Client: What surface of the target does this minibinder cover? The target is a eukaryotic UBC core domain-containing protein.

Target sequence: MAIGAGGSGVVVPRNFRLLEELERGEKGIGDGTVSYGMDDGDDIYMRSWTGTIIGPRHSVHEGRIYQLKLFCDKDYPEKPPSVRFHSRVNMTCVNHETGVVEPKKFGMLANWQHEYTMEDILTHLKLEMAAPYNKKLVQPLESTFF

Starting binder: SRAYYYRKMRERYREKLKLEREVFKLDKTDDELAAIEDAHFARVAGASASVLEFGVRVLENDVEILKRRLAAQ

A model of the two together, with the target as the first chain:
């Protein structure tokens, strides 16, 4: 296993970006249908996060609570976080066996921009649930997990 | 308090920038480092005391790592 010590001779904007996201998540986002928080309050590298999406109206996902894991590696935000559903869901961009949101099938991850945030990811995944190709897909039993 | 942690966090970040300049031999003036500090603290200007306290811990770790690197040179 390769273990690299992070660090460079320049200011690393990763820390400030993630502190800003931590504050945003703690204050609450909009109507509360998407939210996120850091998994370990003592993780000074701010890597592991849990997100929540309330399934949108006018879809088979309506009213369901979806838990997701987001992992911000050392190269975030230059590279996107890894994203996976913990709660079972049937969506075109989500791997049926693992729950991983496949970057090739989700435009925001496929064409990542460094200014995108974890809030943006969760918000756009919620929008995807309501898309014509997702909103009527047969869903696994509620409260089951990958 | 929020004011205490904000001041402490700025102090730690200022220390980090000066250590980075020394460890990595960056060609930056004190004025340039101050501008970097101000720009980044605009991002957390409204942060809660708890987020600022955590930020102090993040920066203290960064400073400790840089001090070890400098001592090894």
């Amino acid at each position: 296993m390769a273990i690299g010590a992070g660090g460079s001779g320049v200011v690393v904007p990763r820390n400030f970006r993630l502190l800003e996201e931590l504050e945003r998540g703690e204050k609450g986002i909009g109507d509360g249908t998407v939210s996120y928080g850091m998994d370990d309050g003592d993780d000074i590298y701010m890597r592991s996060w849990t997100g929540t999406i309330i399934g949108p109206r006018h879809s088979v996902h309506e009213g369901r609570i979806y838990q997701l894991k987001l992992f911000c590696d050392k190269d975030y935000p230059e590279k996107p976080p890894s994203v996976r559903f913990h709660s079972r869901v049937n969506m075109t961009c989500v791997n049926h066996e693992t729950g991983v949101v496949e970057p090739k099938k989700f435009g925001m991850l496929a064409n990542w921009q460094h200014e995108y945030t974890m809030e943006d990811i969760l918000t756009h995944l919620k929008l995807e649930m309501a898309a014509p190709y997702n909103k009527k897909l047969v869903q696994p039993l509620e409260s089951t997990f990958f | 308090s929020r004011a205490y942690y904000y001041r402490k966090m700025r102090e730690r970040y200022r220390e980090k920038l000066k250590l980075e300049r020394e460890v990595f031999k960056l060609d930056k003036t004190d004025d340039e480092l101050a501008a970097i500090e101000d720009a980044h603290f605009a991002r957390v200007a409204g942060a809660s005391a708890s987020v600022l306290e955590f930020g102090v811990r993040v920066l203290e770790n960064d400073v400790e790592i840089l001090k070890r690197r400098l001592a090894a040179q």

Consultant: It covers a helix carrying the target's N15, F16, L19, E20, L22 and E23, and a nearby loop including D42 through M46. The binder's first two helices meet at target F16, while its third lies across both helix and loop. All the structures and outcomes here are predictions, with no measurements behind them.

Client: Each step modifies the incumbent, the best design so far. What about V to F at position 58? This third-helix valine rests against target N15, I44 and M46.

Consultant: That is predicted to destabilize the complex, so valine stays. The ring keeps those neighbors and reaches target L19, but binder D62 loses its hydrogen bond to target N15, and binder F54 loses target L22. The extra bulk probably shifts the helix, and contacts gained elsewhere do not seem to compensate.

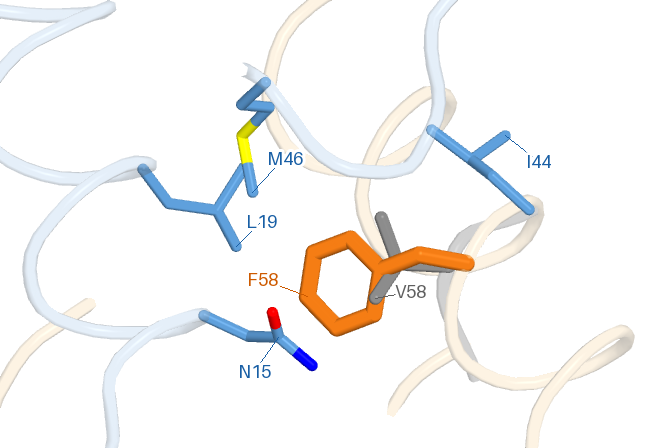
V to F at position 58, with the old binder overlaid on the new pose: old side chain gray, new one orange, and target N15, L19, I44 and M46 blue. Dashes in these pictures mark polar contacts in a single prediction; the text follows the consensus of the predictions, so the two can differ.

Client: And G to F at position 55, where the same helix just grazes target L19?

Consultant: It is predicted to be very harmful, and glycine remains. The variant has no reliable placement on the target. One plausible reading is that the helix passes too close here to admit a ring.

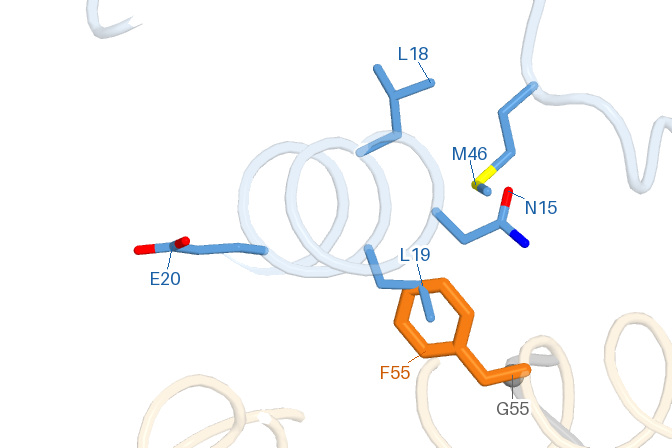
G to F at position 55, overlaid on the earlier pose near target N15, L19 and M46.

Client: Binder R57 forms a salt bridge with target D42. What does R to A at position 57 do?

Consultant: The substitution is predicted to destabilize the complex greatly and is dropped. Its binding geometry is uncertain, but alanine cannot pair with aspartate, which suggests that the charge pair helps anchor the third helix.

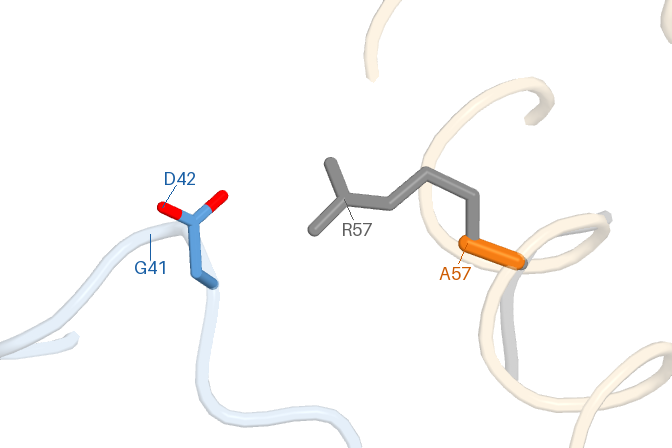
R to A at position 57, overlaid on the earlier pose beside target G41 and D42.

Client: How about V to E at position 51? That third-helix valine sits against target L22 and E23.

Consultant: This is predicted to be severely harmful, so the incumbent stands. No dependable pose emerges. Glutamate would bring a negative charge beside a leucine and another glutamate, probably combining poor hydration with repulsion.

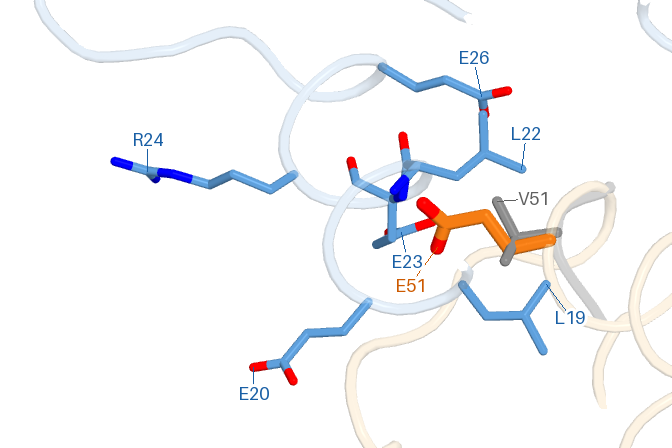
V to E at position 51, overlaid on the earlier pose near target L22, E23 and E26.

Client: Binder F54, one turn along, touches target L19, L22, M38, D42, D43, I44 and M46. What follows from F to K at position 54?

Consultant: A large destabilization is predicted, and phenylalanine is retained. The new contacts cannot be trusted. Despite its acidic rim, this pocket is lined with hydrophobic side chains that likely make a poor home for a charge.

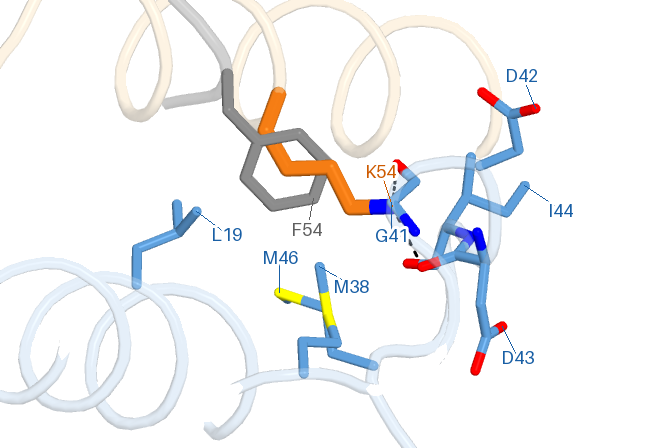
F to K at position 54, among target L19, M38, D42, I44 and M46.

Client: What about E to P at position 20 of the binder? This first-helix glutamate has no consistent target contact.

Consultant: It is predicted to be very harmful and is set aside. With no reliable pose, contacts offer no explanation. Proline may distort the helix, and losing the glutamate may matter in itself.

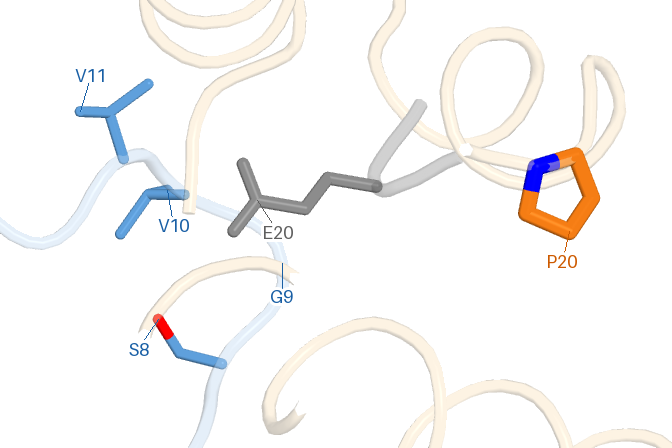
E to P at position 20, overlaid on the earlier pose near target S8, G9, V10 and V11.

Client: And I to H at position 65, where the third helix brushes target Y45?

Consultant: That is predicted to stabilize the complex, and it becomes the incumbent. Histidine also only brushes Y45, while binder G46 loses a backbone hydrogen bond to target K27. The contacts do not account for the gain.

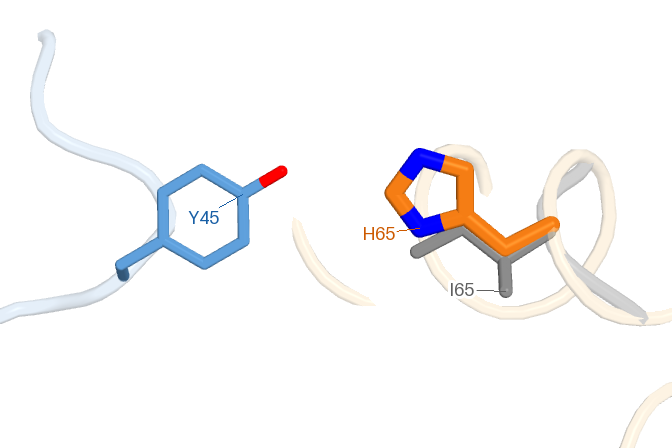
I to H at position 65 beside target Y45, with the old binder overlaid on the new pose.

Client: Binder A47, in the loop between the second and third helices, touches target E23. How does A to F at position 47 fare?

Consultant: It is predicted to stabilize the complex greatly and is carried forward with H65. The ring spreads over target L19, E20 and E23, and binder S50 gains a hydrogen bond to target E26. Glutamates have nonpolar stems beneath their charged tips, so these two and the leucine probably offer a shelf that alanine is too small to cover.

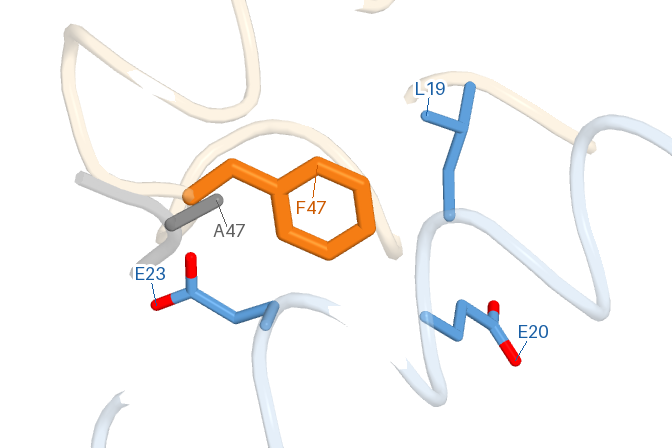
A to F at position 47, with target L19, E20 and E23.

Client: On the second helix, binder R43 lies against target E20 and forms a salt bridge with it. What about R to K at position 43?

Consultant: The swap is predicted to be harmless, with no clear benefit, so arginine stays. Lysine gives up the packing but preserves the salt bridge, suggesting that either positive side chain can serve.

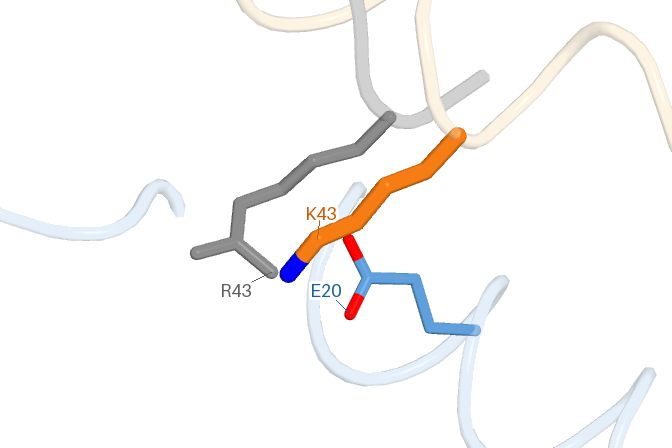
R to K at position 43, beside target E20.

Client: The binder's own E20 now lightly touches target M1 and A2. What happens with E to Q at position 20?

Consultant: This step is predicted to be highly harmful and is not kept. Glutamine hydrogen-bonds to the backbone of target M1 and contacts M1 and I3, which does not explain the loss. Both glutamine and proline remove a negative charge, so that charge may support the binder's fold or positioning.

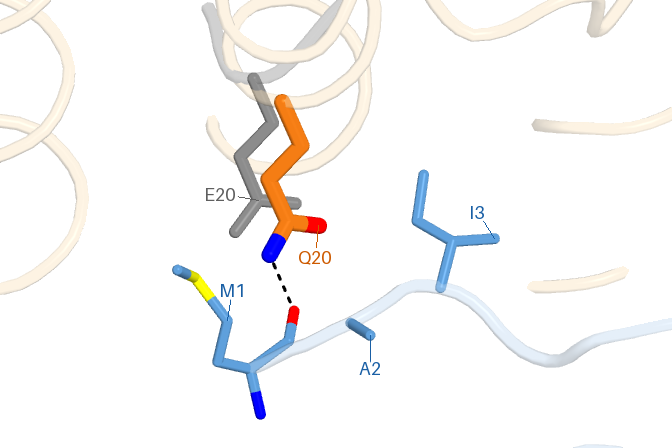
E to Q at position 20, with target M1, A2 and I3.

Client: And S to V at position 48? This loop serine makes both backbone and side-chain hydrogen bonds with target E23.

Consultant: Valine is predicted to destabilize the complex sharply, so serine remains. The backbone bond survives and valine leans on E23, but the side-chain bond is gone. Nonpolar contact apparently cannot replace a hydroxyl that satisfies the carboxylate.

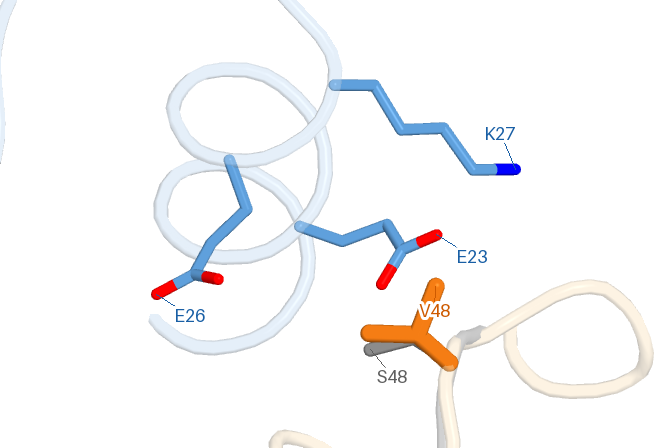
S to V at position 48, near target E23, E26 and K27.

Client: In the same loop, the incumbent's G46 again shows a backbone hydrogen bond to target K27. What does G to D at position 46 do?

Consultant: It is predicted to be neutral, leaving the incumbent in place. Aspartate keeps the backbone bond and adds no salt bridge, so its side chain probably contributes little.

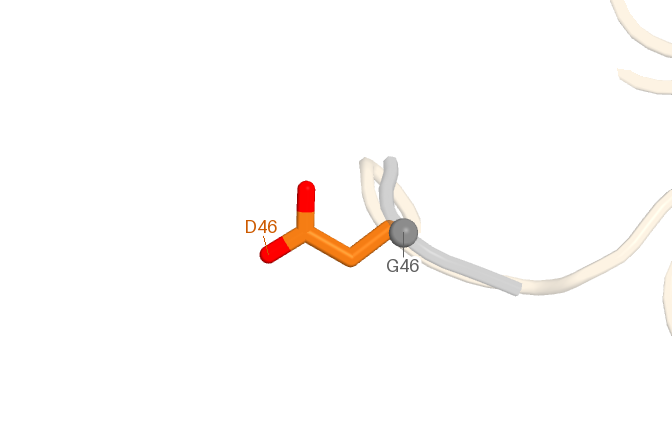
G to D at position 46, with no target residue near enough to draw.

Client: What about R to Y at position 43, replacing the arginine that lies against target E20 and pairs with its charge?

Consultant: That is predicted to be harmful and is discarded. Tyrosine still touches E20, but the salt bridge disappears, as does the bond from binder S50 to target E26. Taken with lysine's result, this points to positive charge as the useful feature.

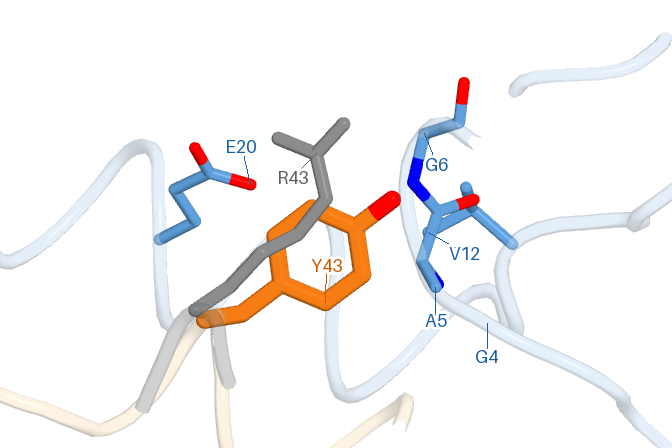
R to Y at position 43, near target G6, V12 and E20.

Client: Binder L26, in the loop after the first helix, has no persistent target partner. How does L to F at position 26 turn out?

Consultant: Predicted stability is about the same, and leucine stays. The ring reaches target I3, but a contact with this possibly mobile end of the chain may be worth little.

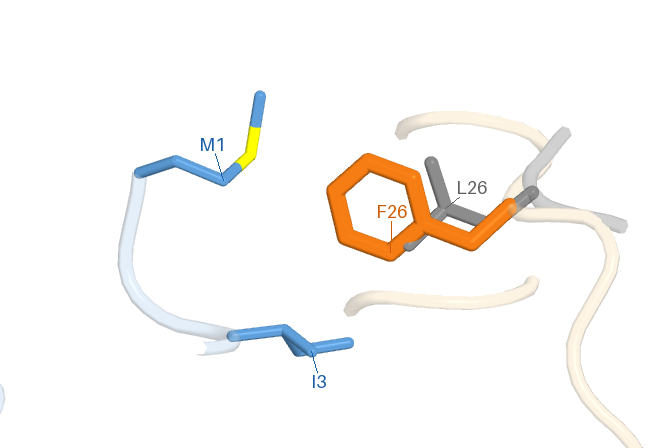
L to F at position 26, with target M1 and I3.

Client: And H to M at position 40? This second-helix histidine rests on target P13 and F16.

Consultant: The substitution is predicted to be helpful and joins F47 and H65 in the incumbent. Methionine keeps both partners and adds target A5, while binder L59 now meets target F16. A flexible, nonpolar chain probably fits this hydrophobic patch better than a polar ring.

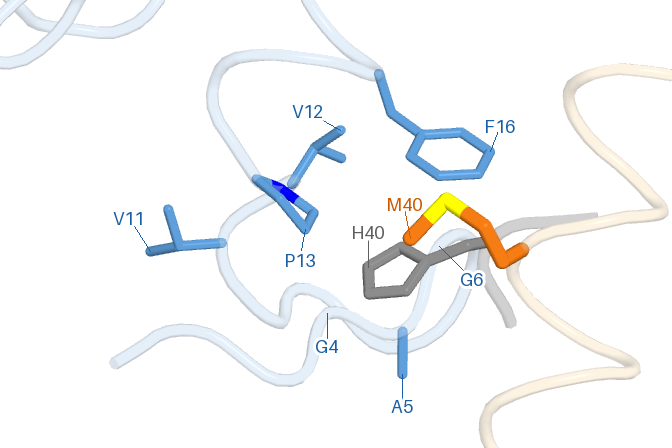
H to M at position 40, among target A5, V12, P13 and F16.

Client: Binder F24, on the first helix, contacts target M1. What about F to Y at position 24?

Consultant: It is predicted to be harmless but is not adopted. Tyrosine has no lasting target contact, which suggests that touching M1 matters little here.

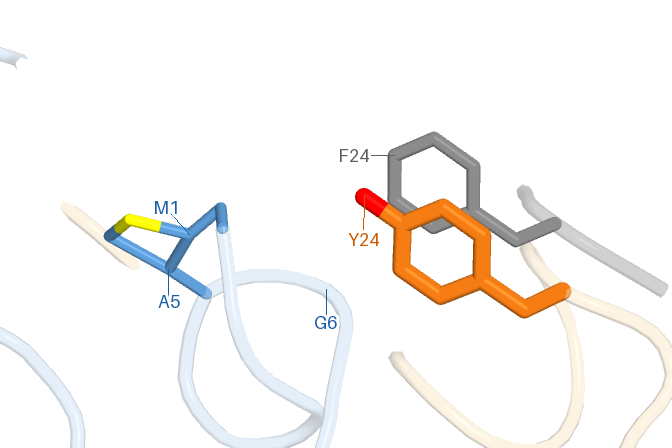
F to Y at position 24, near target M1, A5 and G6.

Client: How about Y to T at position 13? That first-helix tyrosine touches target F16 and hydrogen-bonds to the backbone of target G4.

Consultant: Threonine is predicted to destabilize the complex, so tyrosine is kept. Contact with F16 persists, but the G4 bond goes, and binder L17, E20 and L26 all lose target I3. Gains elsewhere, including a bond from binder H65 to target Y45, appear insufficient. Tyrosine's reach may help hold the target's N-terminal segment against the binder.

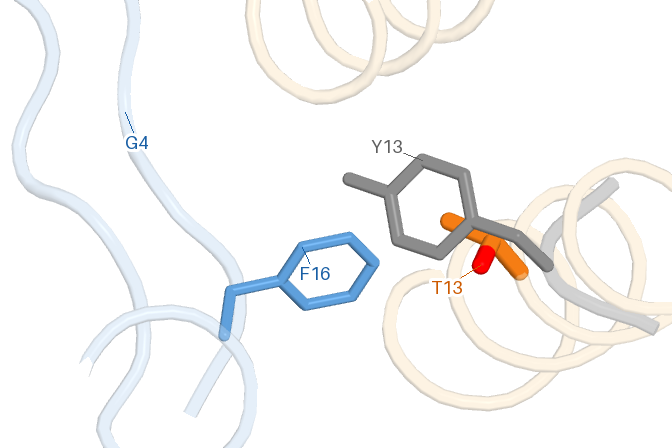
Y to T at position 13, with target G4 and F16.

Client: In this incumbent, binder G46 only skims target E23. What comes of G to A at position 46?

Consultant: No real change is predicted, and glycine remains. The backbone bond to target K27 returns, while binder I36 loses target I3. As with aspartate, the side chain seems to matter little.

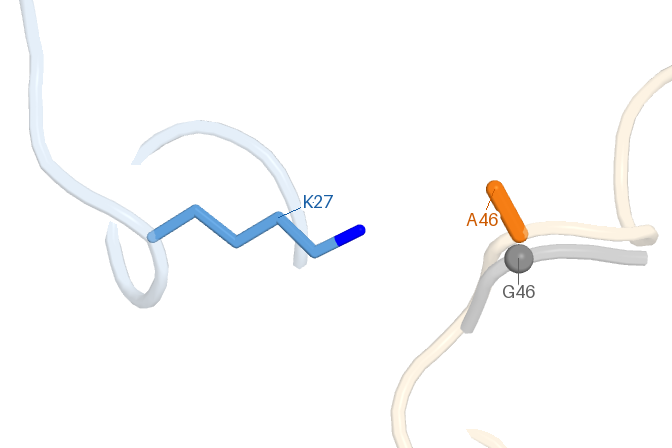
G to A at position 46, beside target K27.

Client: And F to A at position 54? The ring currently sits among target L19, L22, M38, D43, I44 and M46.

Consultant: That is predicted to be harmful, so phenylalanine stays. Alanine scarcely reaches L19 and L22, and binder N61 loses its hydrogen bond to target Y45, although binder S48 and V51 gain contacts. Together with the lysine variant, this suggests that the pocket needs nonpolar bulk.

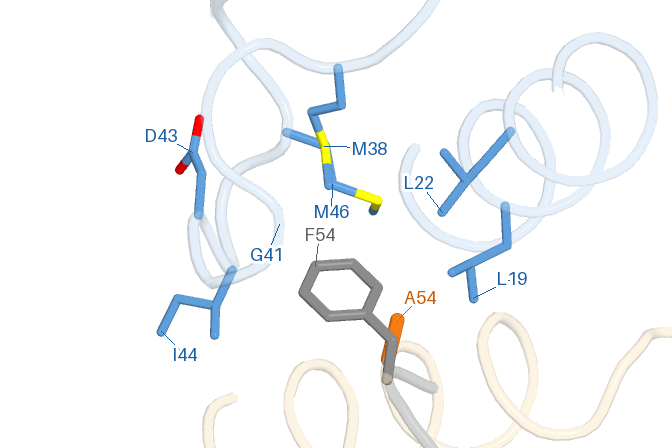
F to A at position 54, among target L19, L22, M38, I44 and M46.

Client: Which design comes out best overall?

Consultant: The one combining H to M at position 40, A to F at position 47 and I to H at position 65. It is predicted to form a far more stable complex than the starting binder, and its interface is modelled with confidence.

Final binder: SRAYYYRKMRERYREKLKLEREVFKLDKTDDELAAIEDAMFARVAGFSASVLEFGVRVLENDVEHLKRRLAAQ

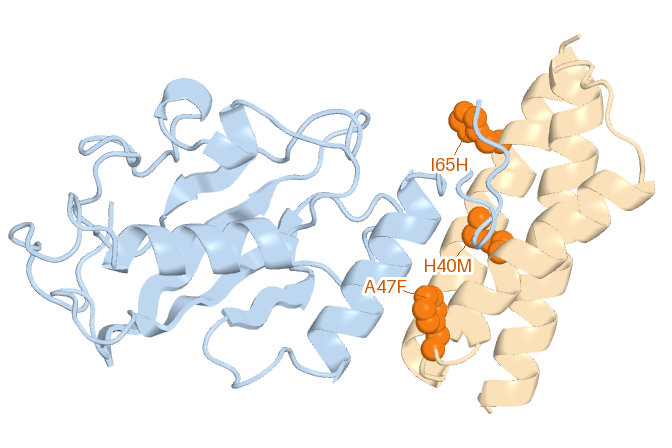
The whole final complex, with the target pale blue, the binder pale orange and side chains that differ from the start as orange spheres.

Client: So what does this target want from a binder?

Consultant: The predictions favor hydrophobic coverage held in place by specific polar contacts. On the binder, that means a large nonpolar residue at 54 between the target's helix and loop, an aromatic ring at 47 over target L19, E20 and E23, and methionine at 40 beside target F16. They also favor a positive charge at 43 for target E20, arginine at 57 for target D42, serine at 48 for target E23, and tyrosine at 13 for target G4 and F16. Binder H65 and E20 are preferred too, for reasons the contacts leave unclear.

They disfavor bulky rings at binder positions 55 and 58, where glycine and valine fit, as well as an acid at 51 and a charged or tiny residue at 54. Binder positions 24, 26 and 46 tolerate the substitutions tried without benefiting. Added bulk looks most promising where there is open nonpolar surface to cover and no salt bridge or hydrogen bond is sacrificed.